User: A glutamate set among tyrosines marks this site on a ketosteroid isomerase-like protein from Micrococcales. How does my 81-residue minibinder meet it?

Target: MSIRVGNWVDGYRRAWESNDPEDIRALFTDDAVYEYRPNDPEAERGIEAIVAGWLDSADSPGETTWEWHPLAEEGDVATIQGRTVYLDADGNPRATYDNLWVITFAPDGRARHFTEWYMEPGKD

Starting binder: SIARYYEDFAERARKEVQGLGFLREPGMDLGHLRRKMLRLAGEIRASGDGREIESLAREARQAKEDHERLFREFVAKARAR

Predicted starting complex, target first:
């Protein structure tokens, strides 16, 4: 798996933890598109929409585990599969989400297109 | 007006959501539904066709009901202890 995928995913985690607009801007090109599902009619288009939408729904991971692995990378497109587990104060799972991220890179390593697929295991 | 109703709902819901700290994925689902309601409100304001308005309003009502349901689930998960 290429270093740019790992660096981008690390940057995403950092932005998620900080909710700092500068960390968010570091992930996406000025004209990037952020989709929350494939063919998303509510996609955020452009860096200002992405930052505003991120901060509108801002959260910190808190006590979580995050595991991921790459599935494929070809040309500028990479896919990763991940699992986030949110923990309660006793360290037991209170929520789990599986993710498929599709990242289309610009030459400078920022994403120009990003689609999240996420689902809760066991829900239809 | 119908459009104003959904705009007001989305803004109140946004504020309630921001006050609770979030799981990322359900937070994104809730945000997506608010953006959908706002888009539909804009289309309702732009429409001159009663049938189109009715169809858009049904869709907006479903998005609001989905938001209400997911918000309850989110609160339960965010505060599970």
């Amino acid at each position: 798996m290429s270093i740019r995928v790992g660096n981008w995913v690390d940057g995403y985690r950092r932005a998620w933890e900080s909710n700092d607009p500068e960390d968010i801007r570091a992930l996406f090109t000025d004209d990037a598109v952020y989709e929350y599902r494939p063919n998303d009619p509510e996609a955020e288009r452009g860096i200002e929409a992405i930052v505003a939408g991120w901060l509108d729904s801002a959260d910190s991971p808190g006590e979580t585990t995050w595991e991921w692995h790459p599935l494929a990378e070809e040309g500028d497109v990479a896919t990763i599969q991940g699992r986030t587990v949110y923990l309660d104060a006793d360290g037991n799972p209170r929520a789990t989400y599986d993710n498929l991220w599709v990242i289309t890179f610009a030459p400078d390593g920022r994403a120009r297109h990003f689609t999240e697929w996420y689902m809760e295991p066991g829900k239809d | 007006s119908i459009a104003r109703y959904y705009e007001d709902f989305a803004e109140r819901a946004r504020k309630e959501v921001q006050g609770l700290g979030f799981l990322r994925e359900p937070g994104m689902d809730l945000g997506h539904l608010r953006r959908k309601m706002l888009r539909l409100a804009g289309e309702i304001r732009a429409s001159g066709d009663g049938r189109e308005i009715e169809s858009l309003a049904r869709e907006a009502r479903q998005a609001k009901e989905d938001h209400e349901r997911l918000f309850r689930e989110f609160v339960a998960k965010a505060r599970a202890r």

Expert: Mostly through helix 2. Binder Arg24 pairs with that glutamate, target Glu116, while binder Glu25 and Met28 lie against the tyrosines. Farther along, the helix faces an acidic target loop containing Asp40, Glu42 and Glu44. All structures and binding effects here are computed, not measured, and may be mistaken.

User: With that as the baseline, how's binding affected by p.His32Glu?

Expert: Very negatively, in the prediction. Binder His32, on helix 2, hydrogen-bonds to target Asp40 and rests against Arg37 and Glu42. The variant has no reliable pose, but the acidic loop probably repels a carboxylate.

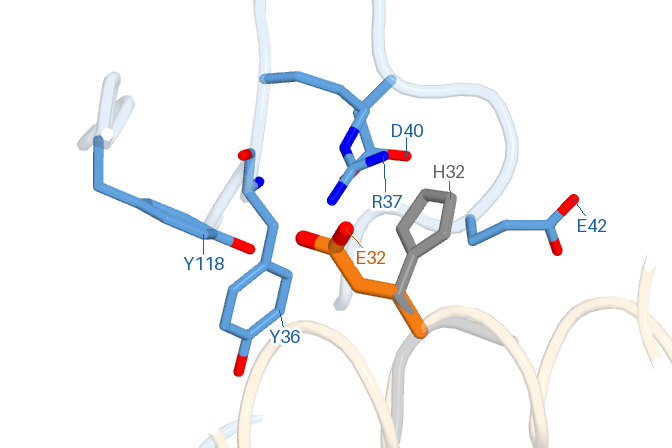
Mutation p.His32Glu overlaid on the earlier pose, with the old side chain gray, the new one orange, and target residues including Asp40 and Glu42 blue. These views use one predicted model apiece and draw its polar contacts as dashes; the text counts only contacts that most of the models share.

User: Before I order p.Glu25Phe, does it hurt binding?

Expert: Yes, predicted binding suffers. Binder Glu25 hydrogen-bonds to target Tyr86 and Asn99. Phenylalanine cannot make those bonds, a plausible cause, though its placement is uncertain.

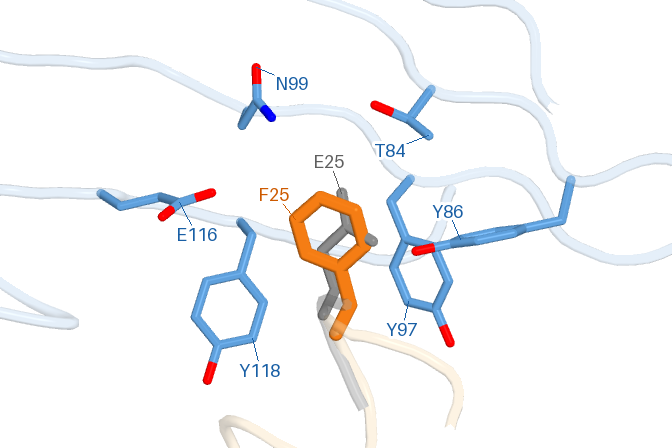
Mutation p.Glu25Phe near target Tyr86, Tyr97 and Asn99.

User: Would p.Arg24Ala/p.Lys77Met be preferred over the baseline?

Expert: No, the baseline is expected to bind far better. Binder Arg24 contacts target Tyr12, Trp16 and Glu116, while Lys77 on binder helix 3 pairs with target Glu120. No dependable pose emerges, and since both positive charges go together, neither loss can be singled out.

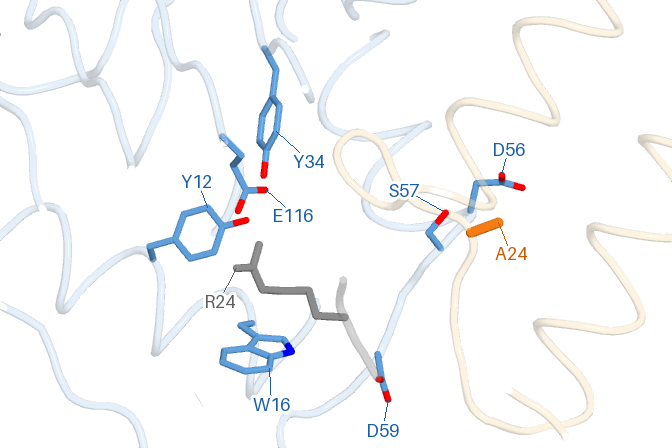
Mutation p.Arg24Ala overlaid on the earlier pose, near target Tyr12, Trp16 and Glu116.

User: Does p.Gly21Pro/p.His32Tyr improve binding?

Expert: Yes, it is predicted to, and it becomes the baseline. Binder Tyr32 trades histidine's hydrogen bond for broader packing across target Arg37, Asp40, Pro41 and Glu42. Binder Pro21 only grazes target Arg94 but may stiffen its own loop. Either mutation could contribute.

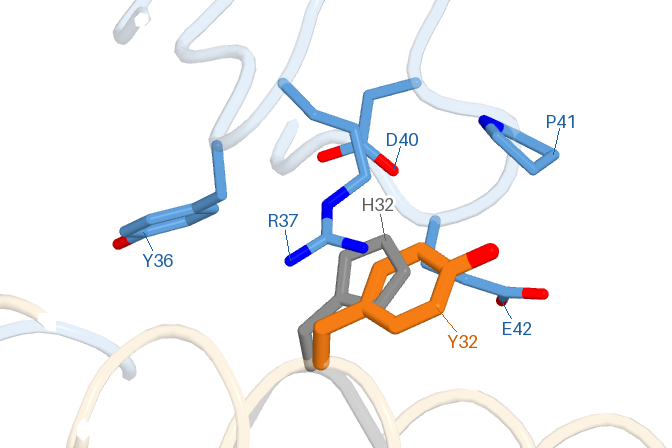
Mutation p.His32Tyr with target Arg37, Asp40, Pro41 and Glu42.

User: How's binding affected by p.Leu23Pro/p.Glu25Gln?

Expert: Negatively, as modelled. In the binder's loop, Pro23 lies against target Tyr86 as leucine does. Binder Gln25 keeps the hydrogen bond to Tyr86 but drops those to target Thr84 and Asn99. That may be the cost, though proline also constrains the backbone.

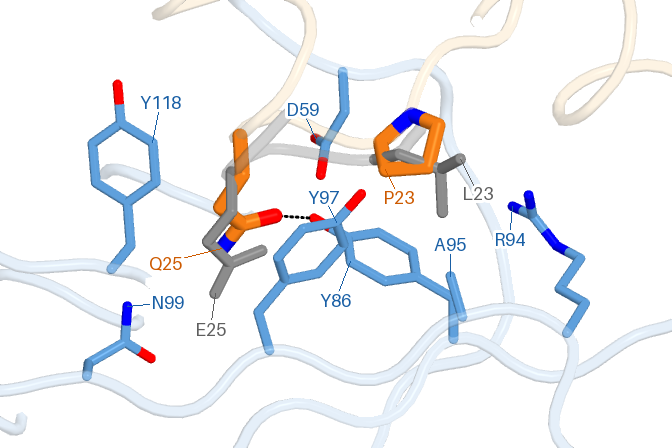
Mutations p.Leu23Pro/p.Glu25Gln near target Tyr86, Tyr97 and Asn99.

User: Before p.Arg39Val/p.Arg79Glu goes on the order sheet, does it hurt?

Expert: Yes, computed binding suffers badly, leaving no trustworthy pose. Valine on helix 2 cannot keep binder Arg39's salt bridge to target Glu42. Binder Arg79, on helix 3, only brushes target Arg94, so the bridge is the likelier cause, though it isn't isolated.

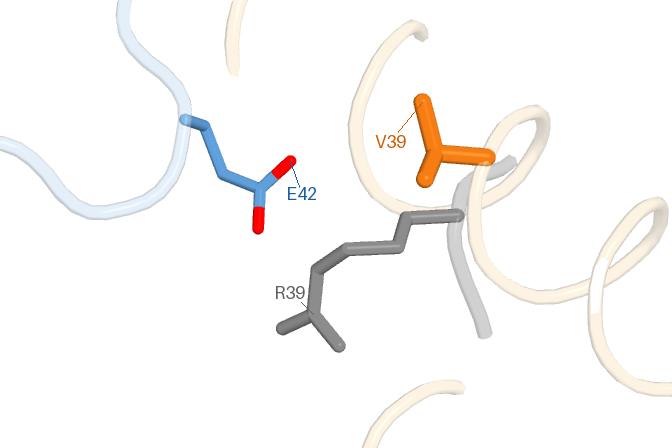
Mutation p.Arg39Val beside target Glu42.

User: Would the p.Pro26Tyr variant be preferred?

Expert: No, the baseline is predicted to bind better. Binder Pro26, early in helix 2, sits against target Tyr97, which the larger tyrosine hardly touches. Binder Lys77 also loses its hydrogen bond to Tyr97, but other contacts appear, so the cause is unclear.

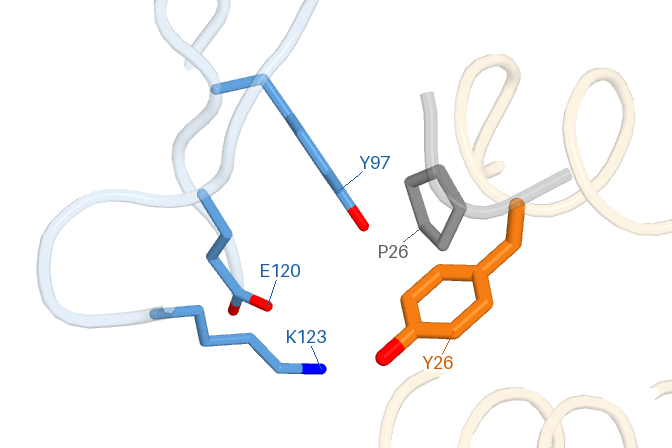
Mutation p.Pro26Tyr near target Tyr97, Glu120 and Lys123.

User: Does p.Arg14Glu/p.Asp29Glu improve binding?

Expert: No, predicted binding is much worse, with no settled pose. Binder Arg14, on helix 1, lies against target Asp56, which could repel glutamate. Binder Asp29, on helix 2, bonds to target Arg37 and Tyr118, and a longer side chain might misalign there.

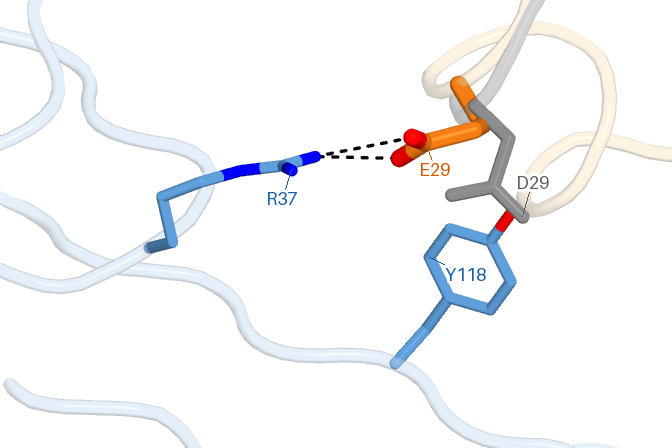
Mutation p.Asp29Glu with target Arg37 and Tyr118.

User: How does p.Leu23Arg/p.Glu25Asp affect binding?

Expert: Very negatively, by prediction, and the pose is unresolved. Aspartate may be too short for binder Glu25's hydrogen bonds to target Thr84, Tyr86 and Asn99. Arginine also brings a charge where binder Leu23 meets the Tyr86 ring.

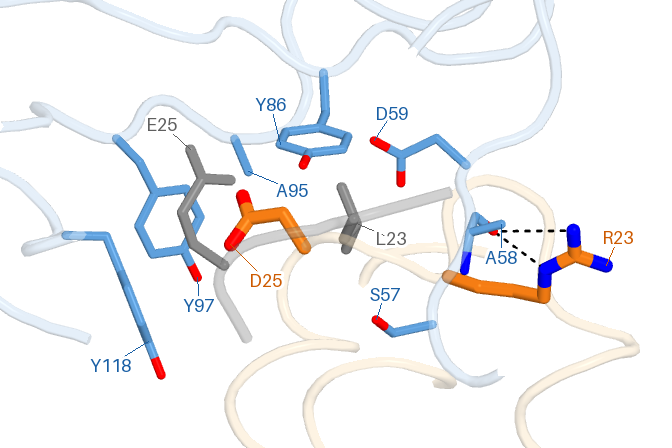
Mutations p.Leu23Arg/p.Glu25Asp near target Tyr86, Tyr97 and Tyr118.

User: Before I order p.Arg14Tyr/p.Tyr32Gln, will binding suffer?

Expert: Yes, it is expected to suffer greatly. The binder gives up a positive charge beside target Asp56 and an aromatic ring against the acidic loop. Either could matter, and no reliable pose shows what replaces them.

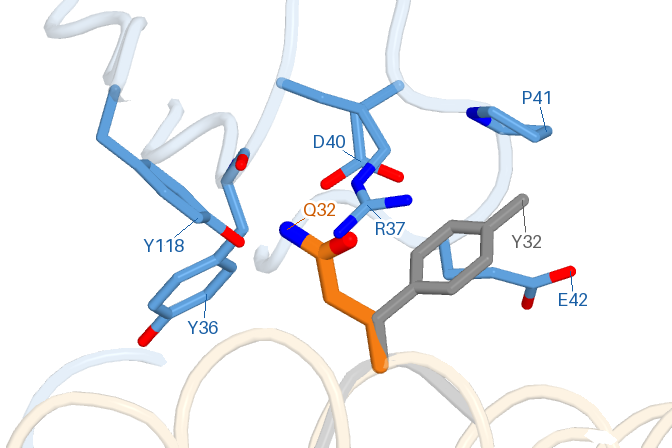
Mutation p.Tyr32Gln overlaid on the earlier pose, near target Arg37, Asp40 and Glu42.

User: Would p.Gln18Arg/p.Tyr32Arg be the better choice for engaging the target?

Expert: No, modelled binding strongly favors the baseline. Binder Gln18, on helix 1, hydrogen-bonds to the backbone of target Asp56, and binder Tyr32 covers the acidic loop. The variant cannot be placed with confidence, so contacts don't reveal which change matters.

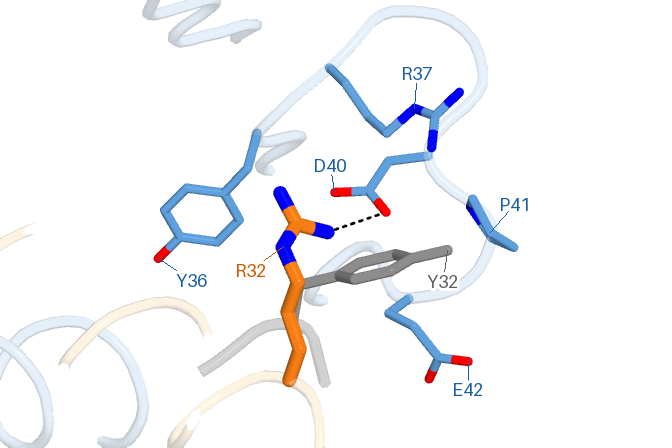
Mutation p.Tyr32Arg near target Arg37, Asp40 and Glu42.

User: Does p.Gly19Lys/p.Asp29Ser improve binding?

Expert: No, it makes predicted binding far worse. Binder Ser29 keeps the hydrogen bond to target Tyr118 but loses the salt bridge to Arg37. Binder position 19 makes no consistent contact either way, although replacing glycine could disturb the end of helix 1.

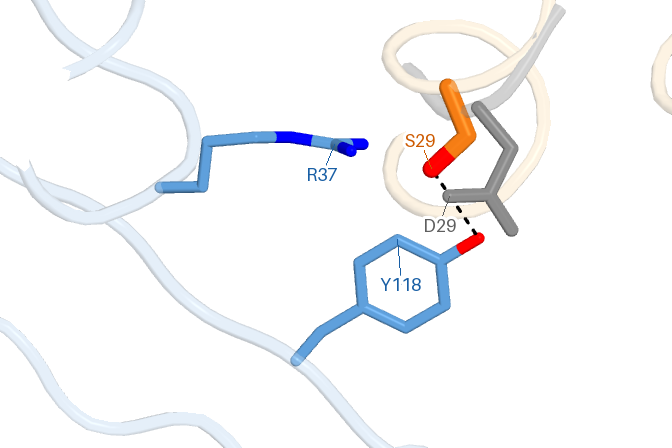
Mutation p.Asp29Ser with target Arg37 and Tyr118.

User: How's binding affected by p.Phe22Tyr/p.Asp29Trp?

Expert: Negatively, as computed. In the binder's loop, Tyr22 adds hydrogen bonds to target Trp16 and the Ser60 backbone. Binder Trp29 lies against target Tyr36, Arg37 and Tyr118 without aspartate's salt bridge, and binder Arg24 loses its bridge to target Glu116. Those losses may outweigh the gains.

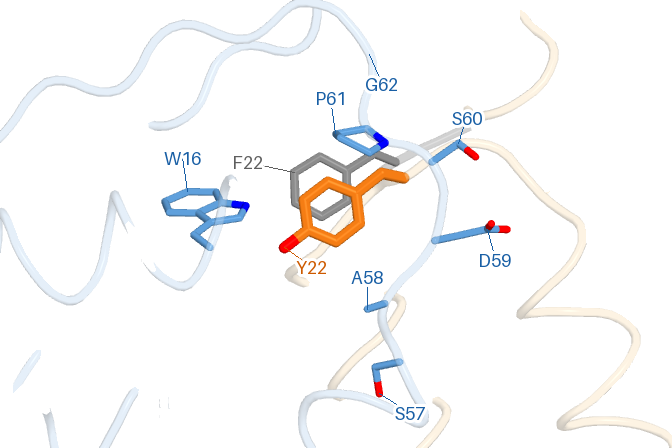
Mutation p.Phe22Tyr near target Trp16, Asp59 and Ser60.

User: Before I put p.Arg24Met/p.Glu25Asp on the order sheet, does it hurt?

Expert: Yes, predicted binding falls sharply, with no credible pose. Methionine cannot reproduce binder Arg24's polar bonds to target Tyr12 and Glu116, and aspartate shortens the neighboring reach toward target Tyr86. Both may contribute.

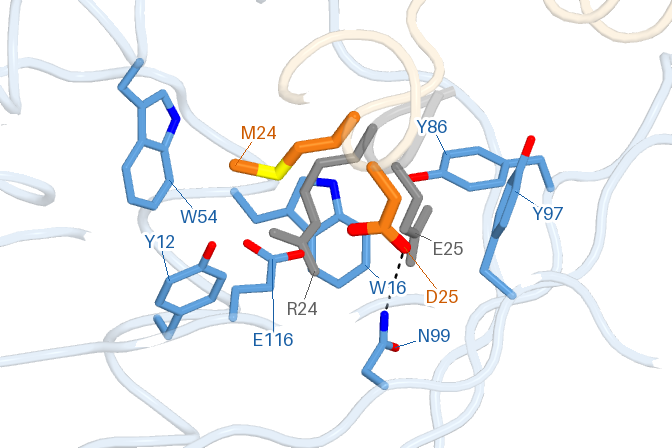
Mutations p.Arg24Met/p.Glu25Asp near target Tyr12, Tyr86 and Glu116.

User: Would p.Pro26Glu be preferred over the baseline?

Expert: Yes, it is predicted to bind better and is carried forward. The contacts don't explain why. Binder Glu26 scarcely meets target Tyr97, and binder Asp29 loses its salt bridge to target Arg37, although binder Arg35 gains packing against target Glu44.

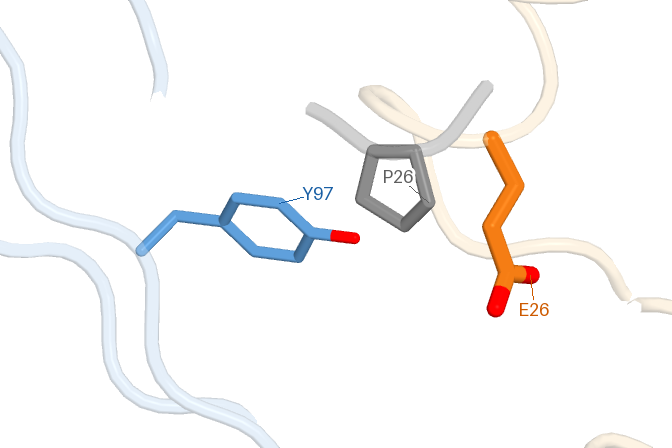
Mutation p.Pro26Glu beside target Tyr97.

User: Does p.Gly27Lys/p.Met28Lys improve binding?

Expert: Yes, in the prediction, and both helix 2 mutations join the baseline. Binder Lys27 rests on target Ser57, which glycine only skims, and hydrogen-bonds to the Ala58 backbone. Binder Lys28 preserves methionine's packing against target Tyr36, Glu116 and Tyr118 while adding a salt bridge to Glu116. A long chain with a charged tip seems to suit this spot, but neither mutation is tested alone.

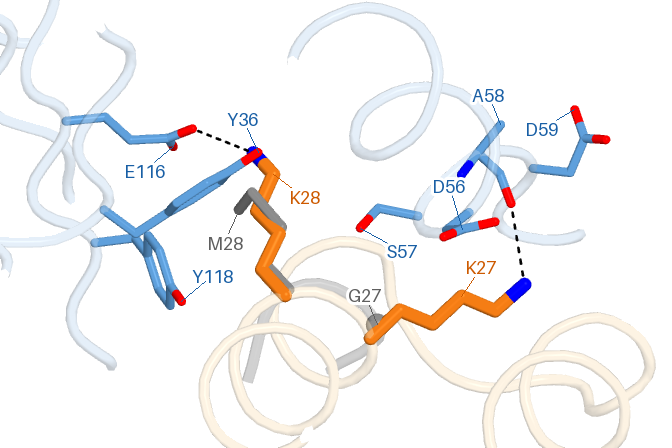
Mutations p.Gly27Lys/p.Met28Lys near target Ser57, Ala58 and Glu116.

User: How does p.Arg24His/p.Arg81Glu affect binding?

Expert: Negatively, as modelled. Binder His24 hydrogen-bonds to target Trp16 and Asp59 but lacks arginine's bond to Tyr12. At the binder's tail, Glu81 turns a like-charge approach to target Arg94 into a salt bridge. That looks favorable, so suspicion falls tentatively on histidine.

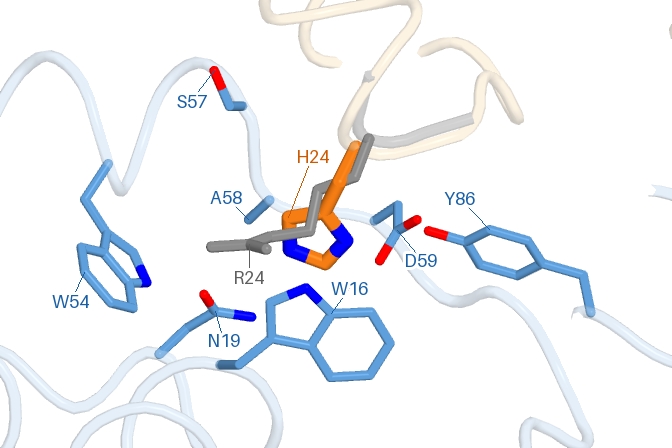
Mutation p.Arg24His near target Trp16, Ser57 and Asp59.

User: Before I order p.Tyr32Arg alone, does it hurt binding?

Expert: No, it is predicted to be essentially neutral, so the baseline stays. Binder Arg32 keeps packing against target Arg37 and Glu42 and forms a salt bridge with Asp40, perhaps offset by repulsion from Arg37. This casts suspicion on p.Gln18Arg in the earlier pair, though the baseline differs.

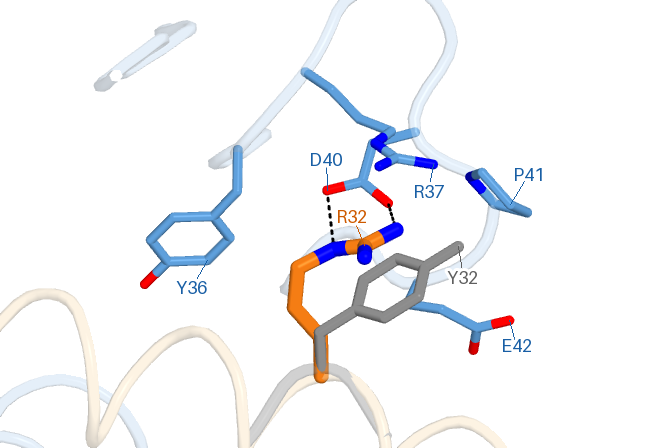
Mutation p.Tyr32Arg with target Tyr36, Arg37, Asp40 and Glu42.

User: Which variant ranks best overall?

Expert: The one carrying p.Gly21Pro/p.Pro26Glu/p.Gly27Lys/p.Met28Lys/p.His32Tyr. Its interface is confidently modelled, and it is predicted to bind far better than the start.

Its sequence: SIARYYEDFAERARKEVQGLPFLREEKKDLGYLRRKMLRLAGEIRASGDGREIESLAREARQAKEDHERLFREFVAKARAR

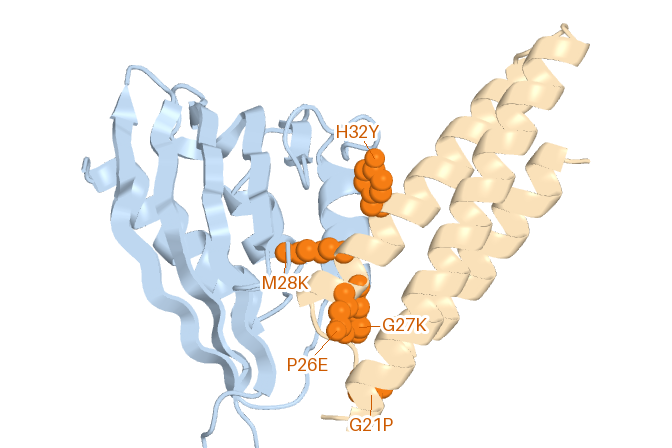
The whole final complex, with the target pale blue, the binder pale orange, and side chains that differ from the start as orange spheres.

User: What does this target want from a binder?

Expert: The predictions favor a helix 2 that combines packing with polar bonds. At its start, they favor binder Arg24 against target Tyr12 and Trp16, and Glu25 reaching target Tyr86. Lysines at binder positions 27 and 28 are favored as a pair, meeting the target's Ala58 backbone and Glu116. Binder Asp29 holds target Tyr118, and every variant replacing it ranks lower, though each carries another mutation.

Facing the acidic loop, the predictions favor tyrosine or arginine at binder position 32. The best variant also keeps Arg35 and Arg39 paired with target Glu44 and Glu42. On the flanking helices, binder Arg14 and Lys77 pair with target Asp56 and Glu120.

The clearest things to avoid in the binder are glutamate at 32, phenylalanine at 25 and tyrosine at 26. With less certainty, the paired mutations also argue against shortening or neutralizing Glu25, replacing Arg24, or removing positive charges that face the target's acidic residues.